The starting design is a 125-residue nanobody directed at a glutaredoxin domain-containing protein from Bdelloidea. Its three CDR loops and part of its framework rest against a patch of target helices, strands and loops. All structures and effects described here come from computation rather than measurement.

Target sequence: MSGSTKNFVNNKVSARRIMVFGKSKDPDSHQVKQILEQYLLPKDSYEWIDIETRQDCKQMENYFRTLCFTDRRQTPYIFIDQLYFGSLFELNLSHKDGSLKNVLLK

Starting nanobody: QVQLVESGGGSVQAGGSLRLSCAASGQTSSILSVGWFRQAPGKEREGVAALFIARGTLYYADSVKGRFTVSLDNAKNTVYLQMNSLKPEDTALYYCAAVARDRDSYGQPIVNMYWGQGTQVTVSA

A model of the two together, with the target as the first chain:
């Protein structure tokens, strides 16, 4: 695993309150983006990064599995307050039960 | 800023049980998540189980669900992995790992991962 890939991910997860790594051709990533856009999040607290065409995409995905303690291989990877939150399933569940507003807008 | 020391590995027959311990020290209040990885010879390291402390949620790999349990003893700053119904394919070097808040050389908040030294688990048929 490249040290620059690890540093990039760690810095992004730390710099944004809500950080999403997704792929533009992935329907789950697209749906997560659509859900988050409904909350009108401050520009400086939210970032969505497309990793699909990056040269280090595979290395980055390998690191996500380590950082998130998971064997999950599907984008998107959602981090909130530096903590792995989940992917589409977890976000959508919180969105539909109304709890996501409190998580995102603390 | 966080040190992790594993213990509890060893050899056991299939169907047996082991409990791994991971003692955390240093800036333990900065830990966001803690859990276990394993690596068998010739394979990629894989996540086994984790506790996401701030959210109070647990993760288990599909291969260990129902057999392994991760837990935390706050008084001892120790994370446990209880491994039941062990199988030969559980044979691996098991690592404790933690994700914690830290600061970079410029004083800015970052997250870092910290790793223990690993403890060997061998399950014989």
């Amino acid at each position: 695993m490249s040290g620059s890939t690890k540093n990039f991910v760690n810095n992004k997860v730390s710099a944004r309150r809500i950080m999403v790594f997704g792929k533009s051709k992935d329907p789950d990533s697209h749906q997560v983006k659509q859900i988050l856009e409904q909350y009108l999040l401050p520009k400086d607290s939210y970032e969505w990064i497309d990793i699909e065409t990056r040269q280090d995409c595979k290395q980055m995905e390998n690191y996500f599995r380590t950082l998130c303690f998971t064997d999950r291989r599907q984008t998107p990877y959602i981090f909130i307050d530096q903590l792995y939150f989940g992917s589409l399933f977890e976000l959508n569940l919180s969105h539909k039960d109304g709890s996501l507003k409190n998580v995102l807008l603390k | 800023q966080v040190q992790l020391v594993e213990s509890g590995g060893g050899s056991v027959q299939a169907g047996g049980s082991l409990r791994l311990s991971c003692a955390a020290s240093g800036q333990t209040s900065s830990i966001l998540s803690v859990g276990w990885f394993r690596q068998a010879p010739g394979k990629e390291r894989e996540g086994v189980a984790a506790l996401f402390i701030a959210r109070g949620t647990l993760y288990y790999a599909d291969s260990v669900k129902g057999r392994f349990t991760v837990s935390l003893d706050n008084a001892k700053n120790t994370v446990y992995l209880q491994m039941n119904s062990l199988k030969p394919e559980d044979t691996a070097l098991y690592y404790c790992a933690a994700v914690a808040r830290d600061r970079d050389s410029y004083g800015q908040p970052i997250v870092n991962m910290y790793w223990g030294q690993g403890t060997q688990v061998t399950v014989s048929a």

Residues are numbered sequentially along each chain, not by an antibody scheme. The target's F69 is surrounded by the binder's S33, F37, A50, Y59, A97 and V99. In CDR2, F52 and R55 lie against the target strand running from L83 to F85. CDR3 reaches target D81 and Q82 through R101, target N10 and S14 through V111, and target T66 and L67 through M113. At the edge, the binder's E44 forms a salt bridge with target R73.

Each mutant carries one replacement and is compared with the template, the best design so far.

## Y59L in CDR2

Y59L is predicted to be tolerated, and the template stays as it is. The tyrosine packs against target F69 and T70 and hydrogen-bonds to T70 and D71. Leucine keeps only the packing on T70, while the binder's V111 gains a backbone hydrogen bond to target N10. The tyrosine's bonds seem dispensable in this design.

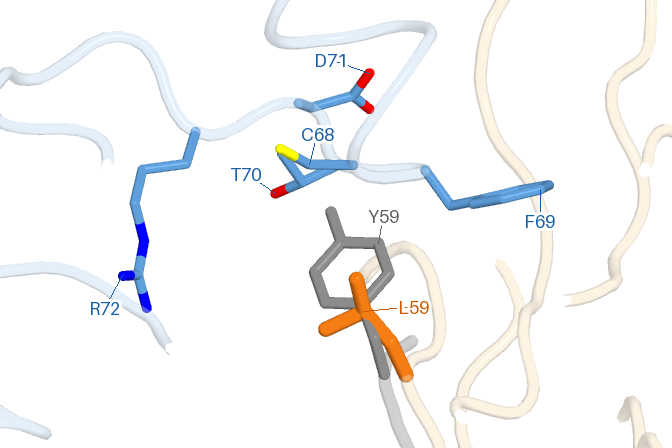
Y59L beside target F69, T70 and D71, with the old side chain in gray, the new one in orange and target residues in blue. Throughout, dashed lines are the polar contacts of just the one model drawn; the text follows the consensus of the predictions, so the two can differ.

## R55W in CDR2

R55W brings a large predicted gain and becomes the template. Arginine lies against target L83 and F85 and bonds to the F85 backbone. Tryptophan keeps that packing, extends it to target I80 and V103, and bonds to the Y84 backbone instead. The bond from binder V111 to target N10 appears here too. A broad ring with an NH donor probably suits this hydrophobic patch better than a flexible, charged chain.

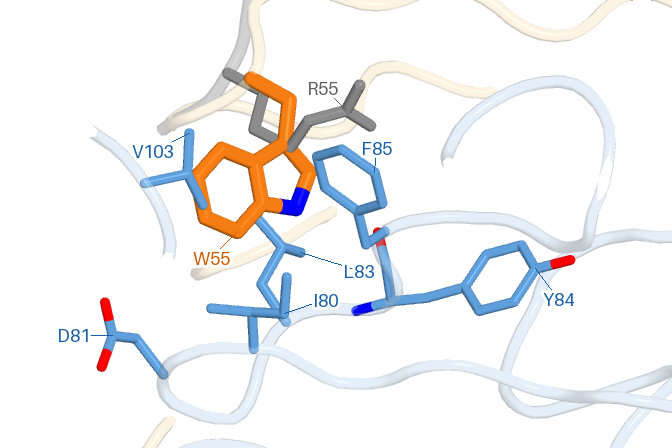
R55W with target I80, L83, Y84, F85 and V103.

## Y59F in CDR2

Y59F comes out behind in the prediction and is dropped. In the new template, the tyrosine packs on target F69 and T70 without steady hydrogen bonds, and phenylalanine does the same. The contacts do not explain the loss.

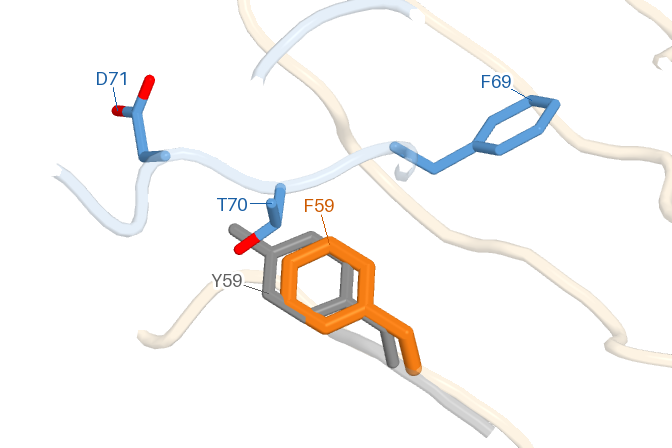
Y59F with target F69, T70 and D71.

## F52T in CDR2

The prediction for F52T is a large loss. Phenylalanine now touches target C68, F69, L83 and Y84, whereas threonine reaches only L83. Despite new packing by the binder's L32 and I110, its W55 loses hold of target Y84 and V103, and its R101 loses the bond to target D81. The ring at 52 appears both to fill space and to steady other contacts.

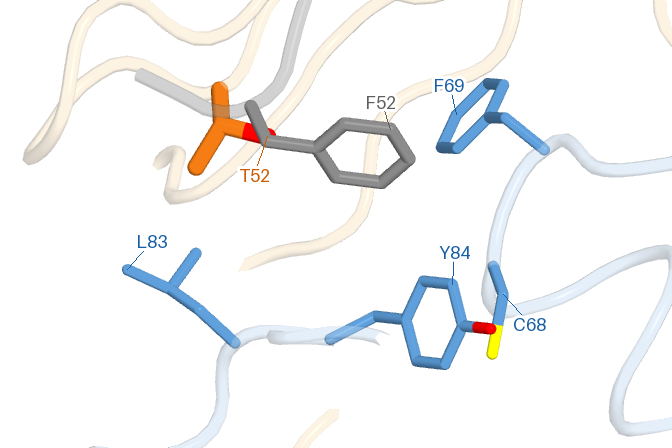
F52T with target C68, F69, L83 and Y84.

## W55T in CDR2

W55T is predicted to be very damaging, so the tryptophan stays. Threonine makes no lasting contact with the target, apparently being too short to reach the patch around I80 and V103. The binder's F52 also comes away from target C68, L83 and Y84, which suggests that positions 52 and 55 support each other.

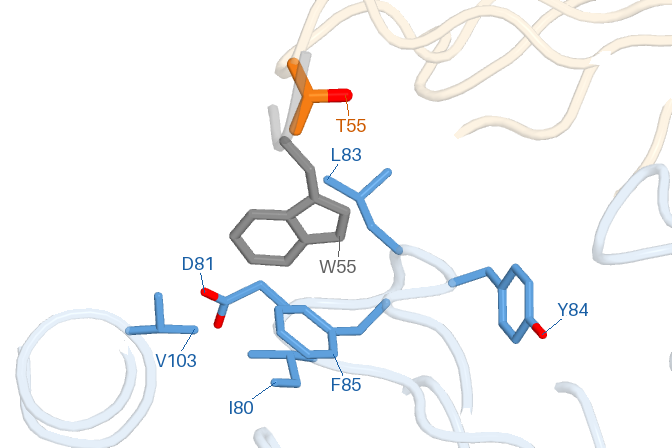
W55T with target I80, L83, Y84, F85 and V103.

## S33D in CDR1

With S33D, the mutant falls far behind in the prediction. Serine only grazes target F69 and L83 in this template, and aspartate presses on F69. Target L83 trades contact with binder F52 for L32 and A54, and binder V111 loses its packing on target N10 and V13. A negative charge is probably costly to bury in such nonpolar surroundings.

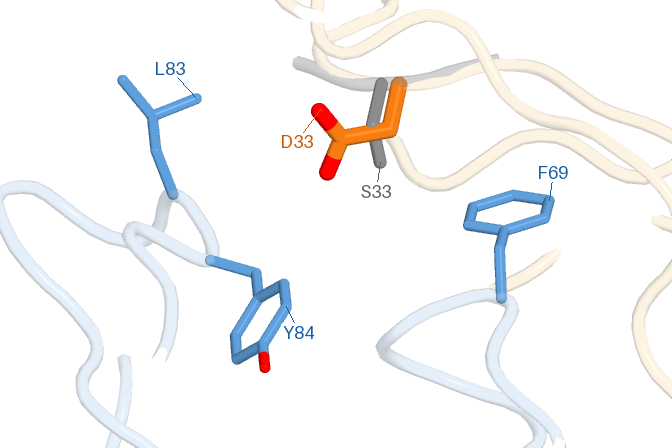
S33D with target F69, L83 and Y84.

## R101Y in CDR3

R101Y gives a large predicted loss. Arginine hydrogen-bonds to target Q82 and the D81 backbone, and also packs on Q82. The tyrosine mutant cannot be placed on the target with confidence, so its contacts are unknown. A rigid ring may be unable to mimic arginine's long reach and multiple donors.

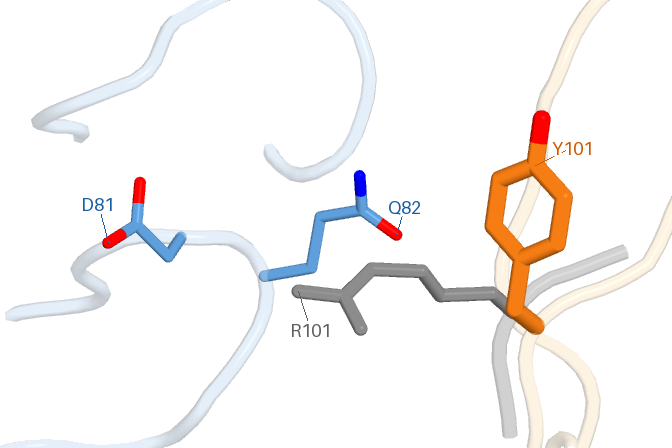
R101Y with target D81 and Q82.

## F52W in CDR2

F52W is predicted to be severely damaging. Phenylalanine fits among target C68, F69, L83 and Y84, but tryptophan yields no reliable model of the complex. Its double ring is plausibly too bulky for that space.

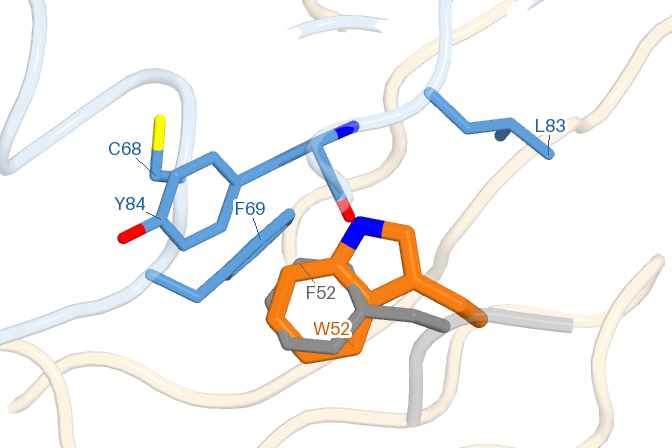
F52W with target C68, F69, L83 and Y84.

## F52Y in CDR2

F52Y comes out ahead in the prediction and is carried into the template alongside W55. Tyrosine preserves the packing on target L83 and Y84, and exchanges that on C68 and F69 for a hydrogen bond to the C68 backbone. Binder L32 and S33 settle against target L83 and F69 respectively, while R101 stops packing on target Q82. The likely benefit is a ring of the same size whose hydroxyl finds a backbone partner.

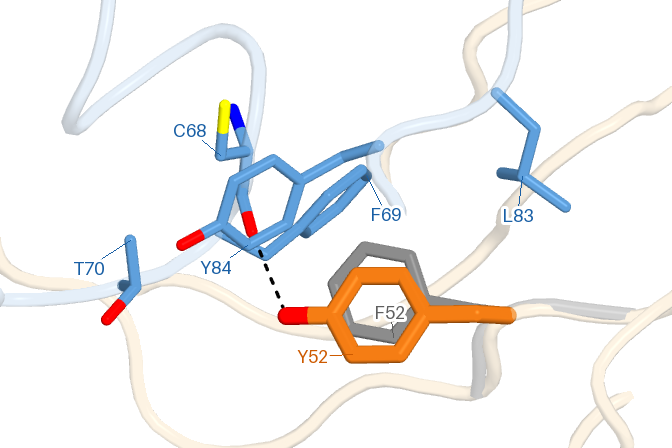
F52Y with target C68, F69, T70, L83 and Y84.

## M113E in CDR3

M113E leads to a predicted loss and is set aside. Methionine covers target T66, L67 and F69. Glutamate leaves them to form a salt bridge with target K6. That charge pair, probably exposed to water, does not seem to repay the lost nonpolar packing.

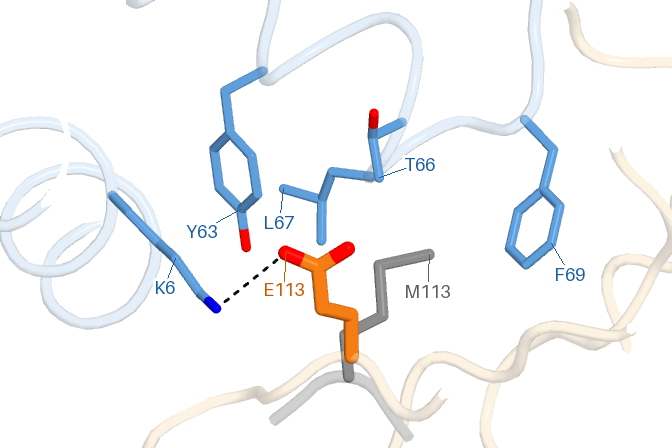
M113E with target K6, Y63, T66, L67 and F69.

## P109F in CDR3

The prediction is essentially unchanged by P109F, and the template keeps proline. Proline only skims target S14, and phenylalanine skims S14 and Q82. A larger side chain apparently adds little when it finds no surface to settle on.

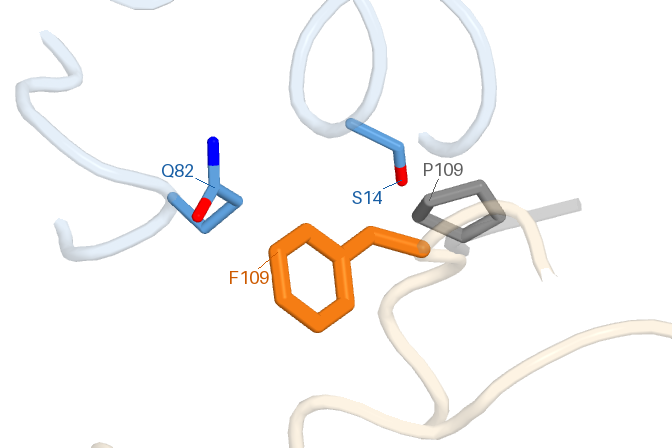
P109F with target S14 and Q82.

## L32F in CDR1

A large predicted loss follows L32F. Both side chains pack on target Q82 and L83, but the surroundings shift. Binder Y52 loses target L83, R101 loses its bond to target D81, and V111 stops packing on target N10. New contacts from binder A54 to target L83 and binder Y59 to target D71 evidently do not compensate. The ring may fit this spot less well than leucine.

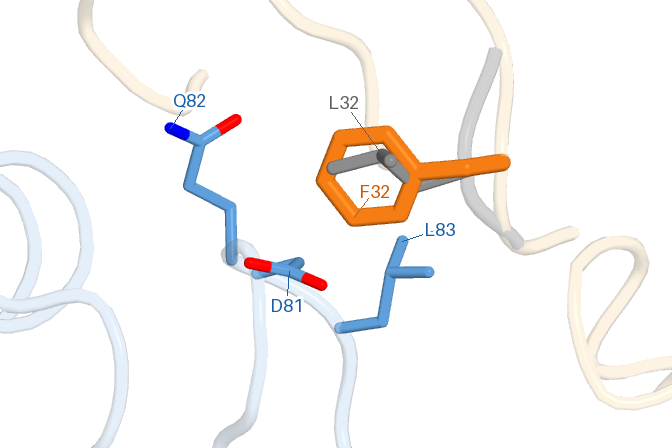
L32F with target D81, Q82 and L83.

## V34I in CDR1

V34I is predicted to be tolerated, without displacing the template. Valine and isoleucine both have only marginal contact with target F69, so the extra carbon probably has little to act on.

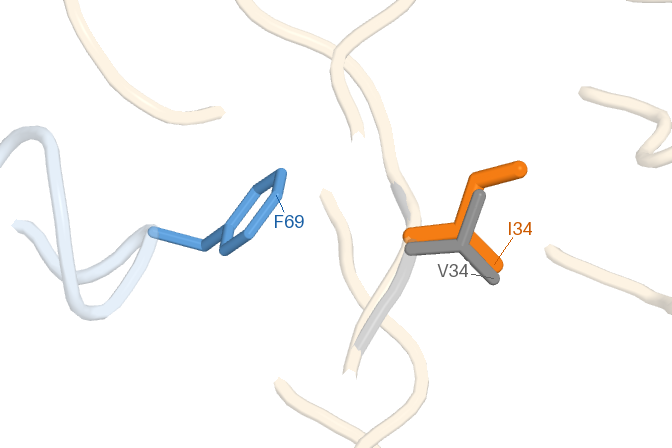
V34I with target F69.

## G35N in CDR1

G35N comes out far behind in the prediction. Glycine lies at the fringe of target F69, and with asparagine the binder has no dependable placement. Glycine may matter for the room it leaves for the target's ring, though an effect on the nanobody's own fold is also possible.

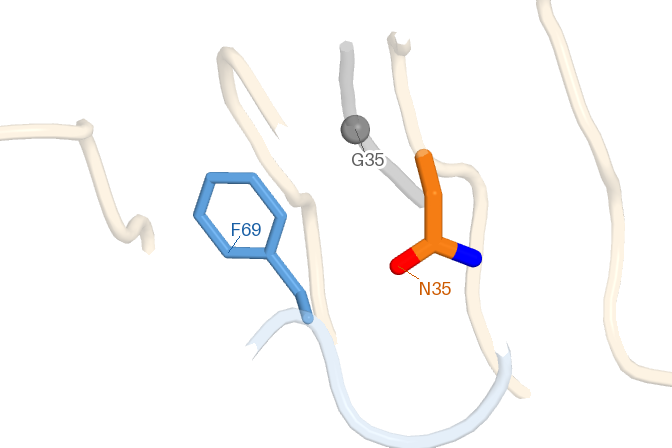
G35N with target F69.

## L32N in CDR1

L32N is predicted to be highly damaging. Asparagine keeps leucine's contact with target L83 but not with Q82. Binder A54 again takes over from Y52 on target L83, and R101 loses its hydrogen bonds to target D81 and Q82, merely packing on the latter. Since both a larger and a polar residue disturb these partners, leucine's shape probably helps position them.

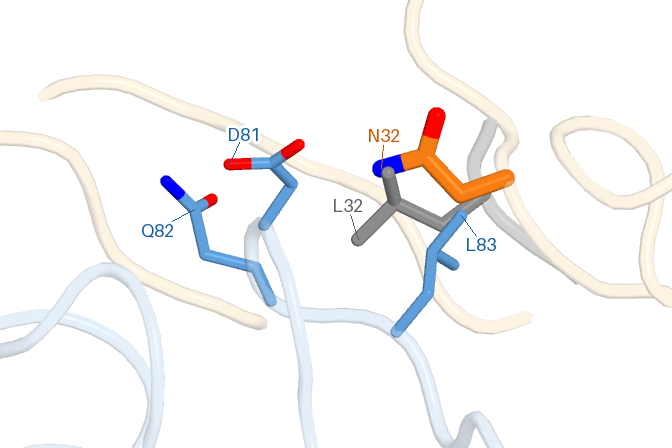
L32N with target D81, Q82 and L83.

## S33A in CDR1

S33A makes no clear difference to the prediction, and serine is retained. Alanine packs on target F69 just as serine does. Taken with the aspartate mutant, this suggests that being small and uncharged matters more here than having a hydroxyl.

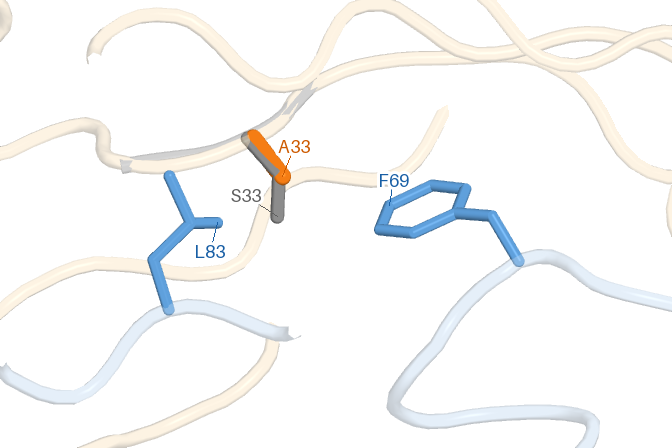
S33A with target F69 and L83.

## A50V in CDR2

For A50V, the predicted loss is large. Valine still touches target F69, as alanine does, but the binder's S33 and Y59 lose that ring and its L32 loses target L83. The added methyl groups probably crowd F69 and keep it from seating fully.

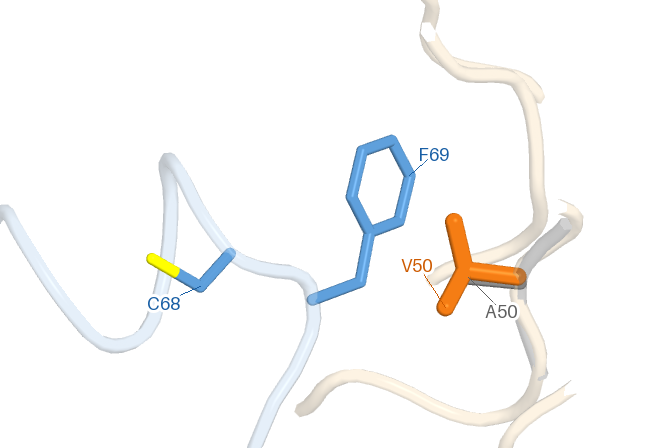
A50V with target C68 and F69.

## A97Q in CDR3

A97Q ends up behind the template in the prediction. Glutamine keeps alanine's contact with target F69 and adds a hydrogen bond to the target's T66 backbone. However, binder V99 and M113 both lose F69, with M113 picking up target Y63. The new bond seems worth less than the packing it disrupts.

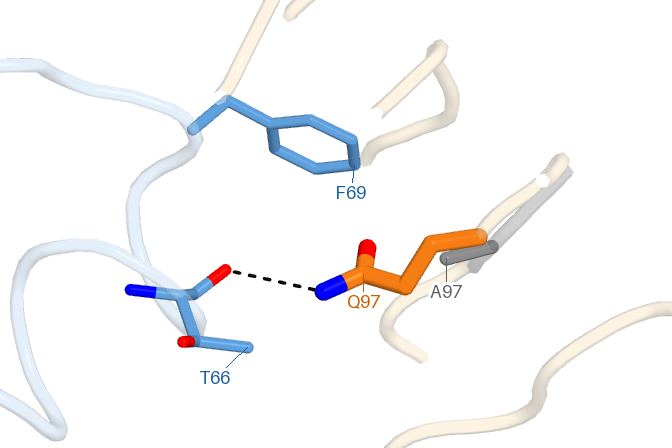
A97Q with target T66 and F69.

## T57R in CDR2

T57R is predicted to be advantageous and joins the template. Threonine has no persistent contact with the target. Arginine reaches the target's F85 backbone with a hydrogen bond and packs against E90, where the opposite charge may help, although no salt bridge is seen. This restores the backbone partner that R55 had in the starting design, now with W55 covering the hydrophobic patch.

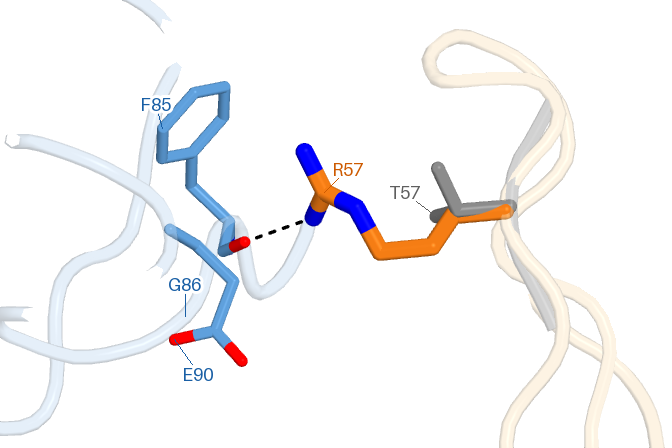
T57R with target F85, G86 and E90.

## What the predictions favor

The best design combines R55W, F52Y and T57R. It comes out far ahead of the starting nanobody in the prediction, and its interface is modelled with confidence.

Final nanobody: QVQLVESGGGSVQAGGSLRLSCAASGQTSSILSVGWFRQAPGKEREGVAALYIAWGRLYYADSVKGRFTVSLDNAKNTVYLQMNSLKPEDTALYYCAAVARDRDSYGQPIVNMYWGQGTQVTVSA

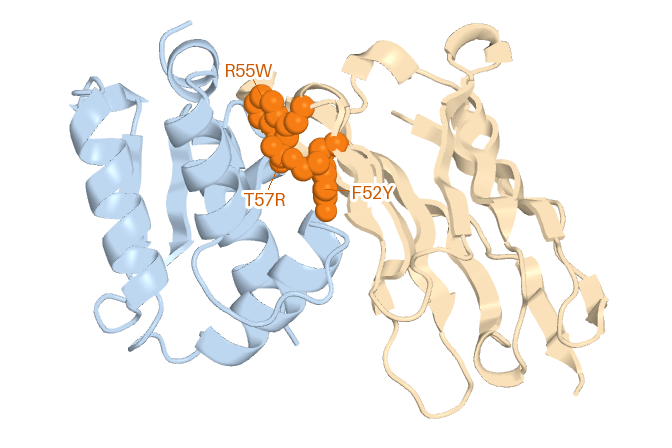
The final complex, with the target in pale blue, the binder in pale orange and the side chains that differ from the start as orange spheres.

Against this target, the predictions favor a CDR2 that combines packing with hydrogen bonds to the target's backbone. Binder position 55 does best with tryptophan, which covers target I80, L83, F85 and V103 and bonds to Y84. Position 52 needs a single aromatic ring, preferably tyrosine bonding to target C68. Position 57 benefits from an arginine long enough to reach target F85 and E90.

Around target F69, the predictions favor a snug, largely nonpolar pocket: serine or alanine at binder position 33, glycine at 35, alanine at 50 and 97, and methionine at 113. Leucine at 32 and arginine at 101 are worth keeping for the target's D81 to L83 stretch, and tyrosine is preferred to phenylalanine at 59. Positions 34 and 109 accept the replacements tried, with no predicted benefit.

The changes to avoid are added bulk or negative charge around target F69, a small side chain at binder position 52 or 55, and any new polar contact that comes at the expense of established packing.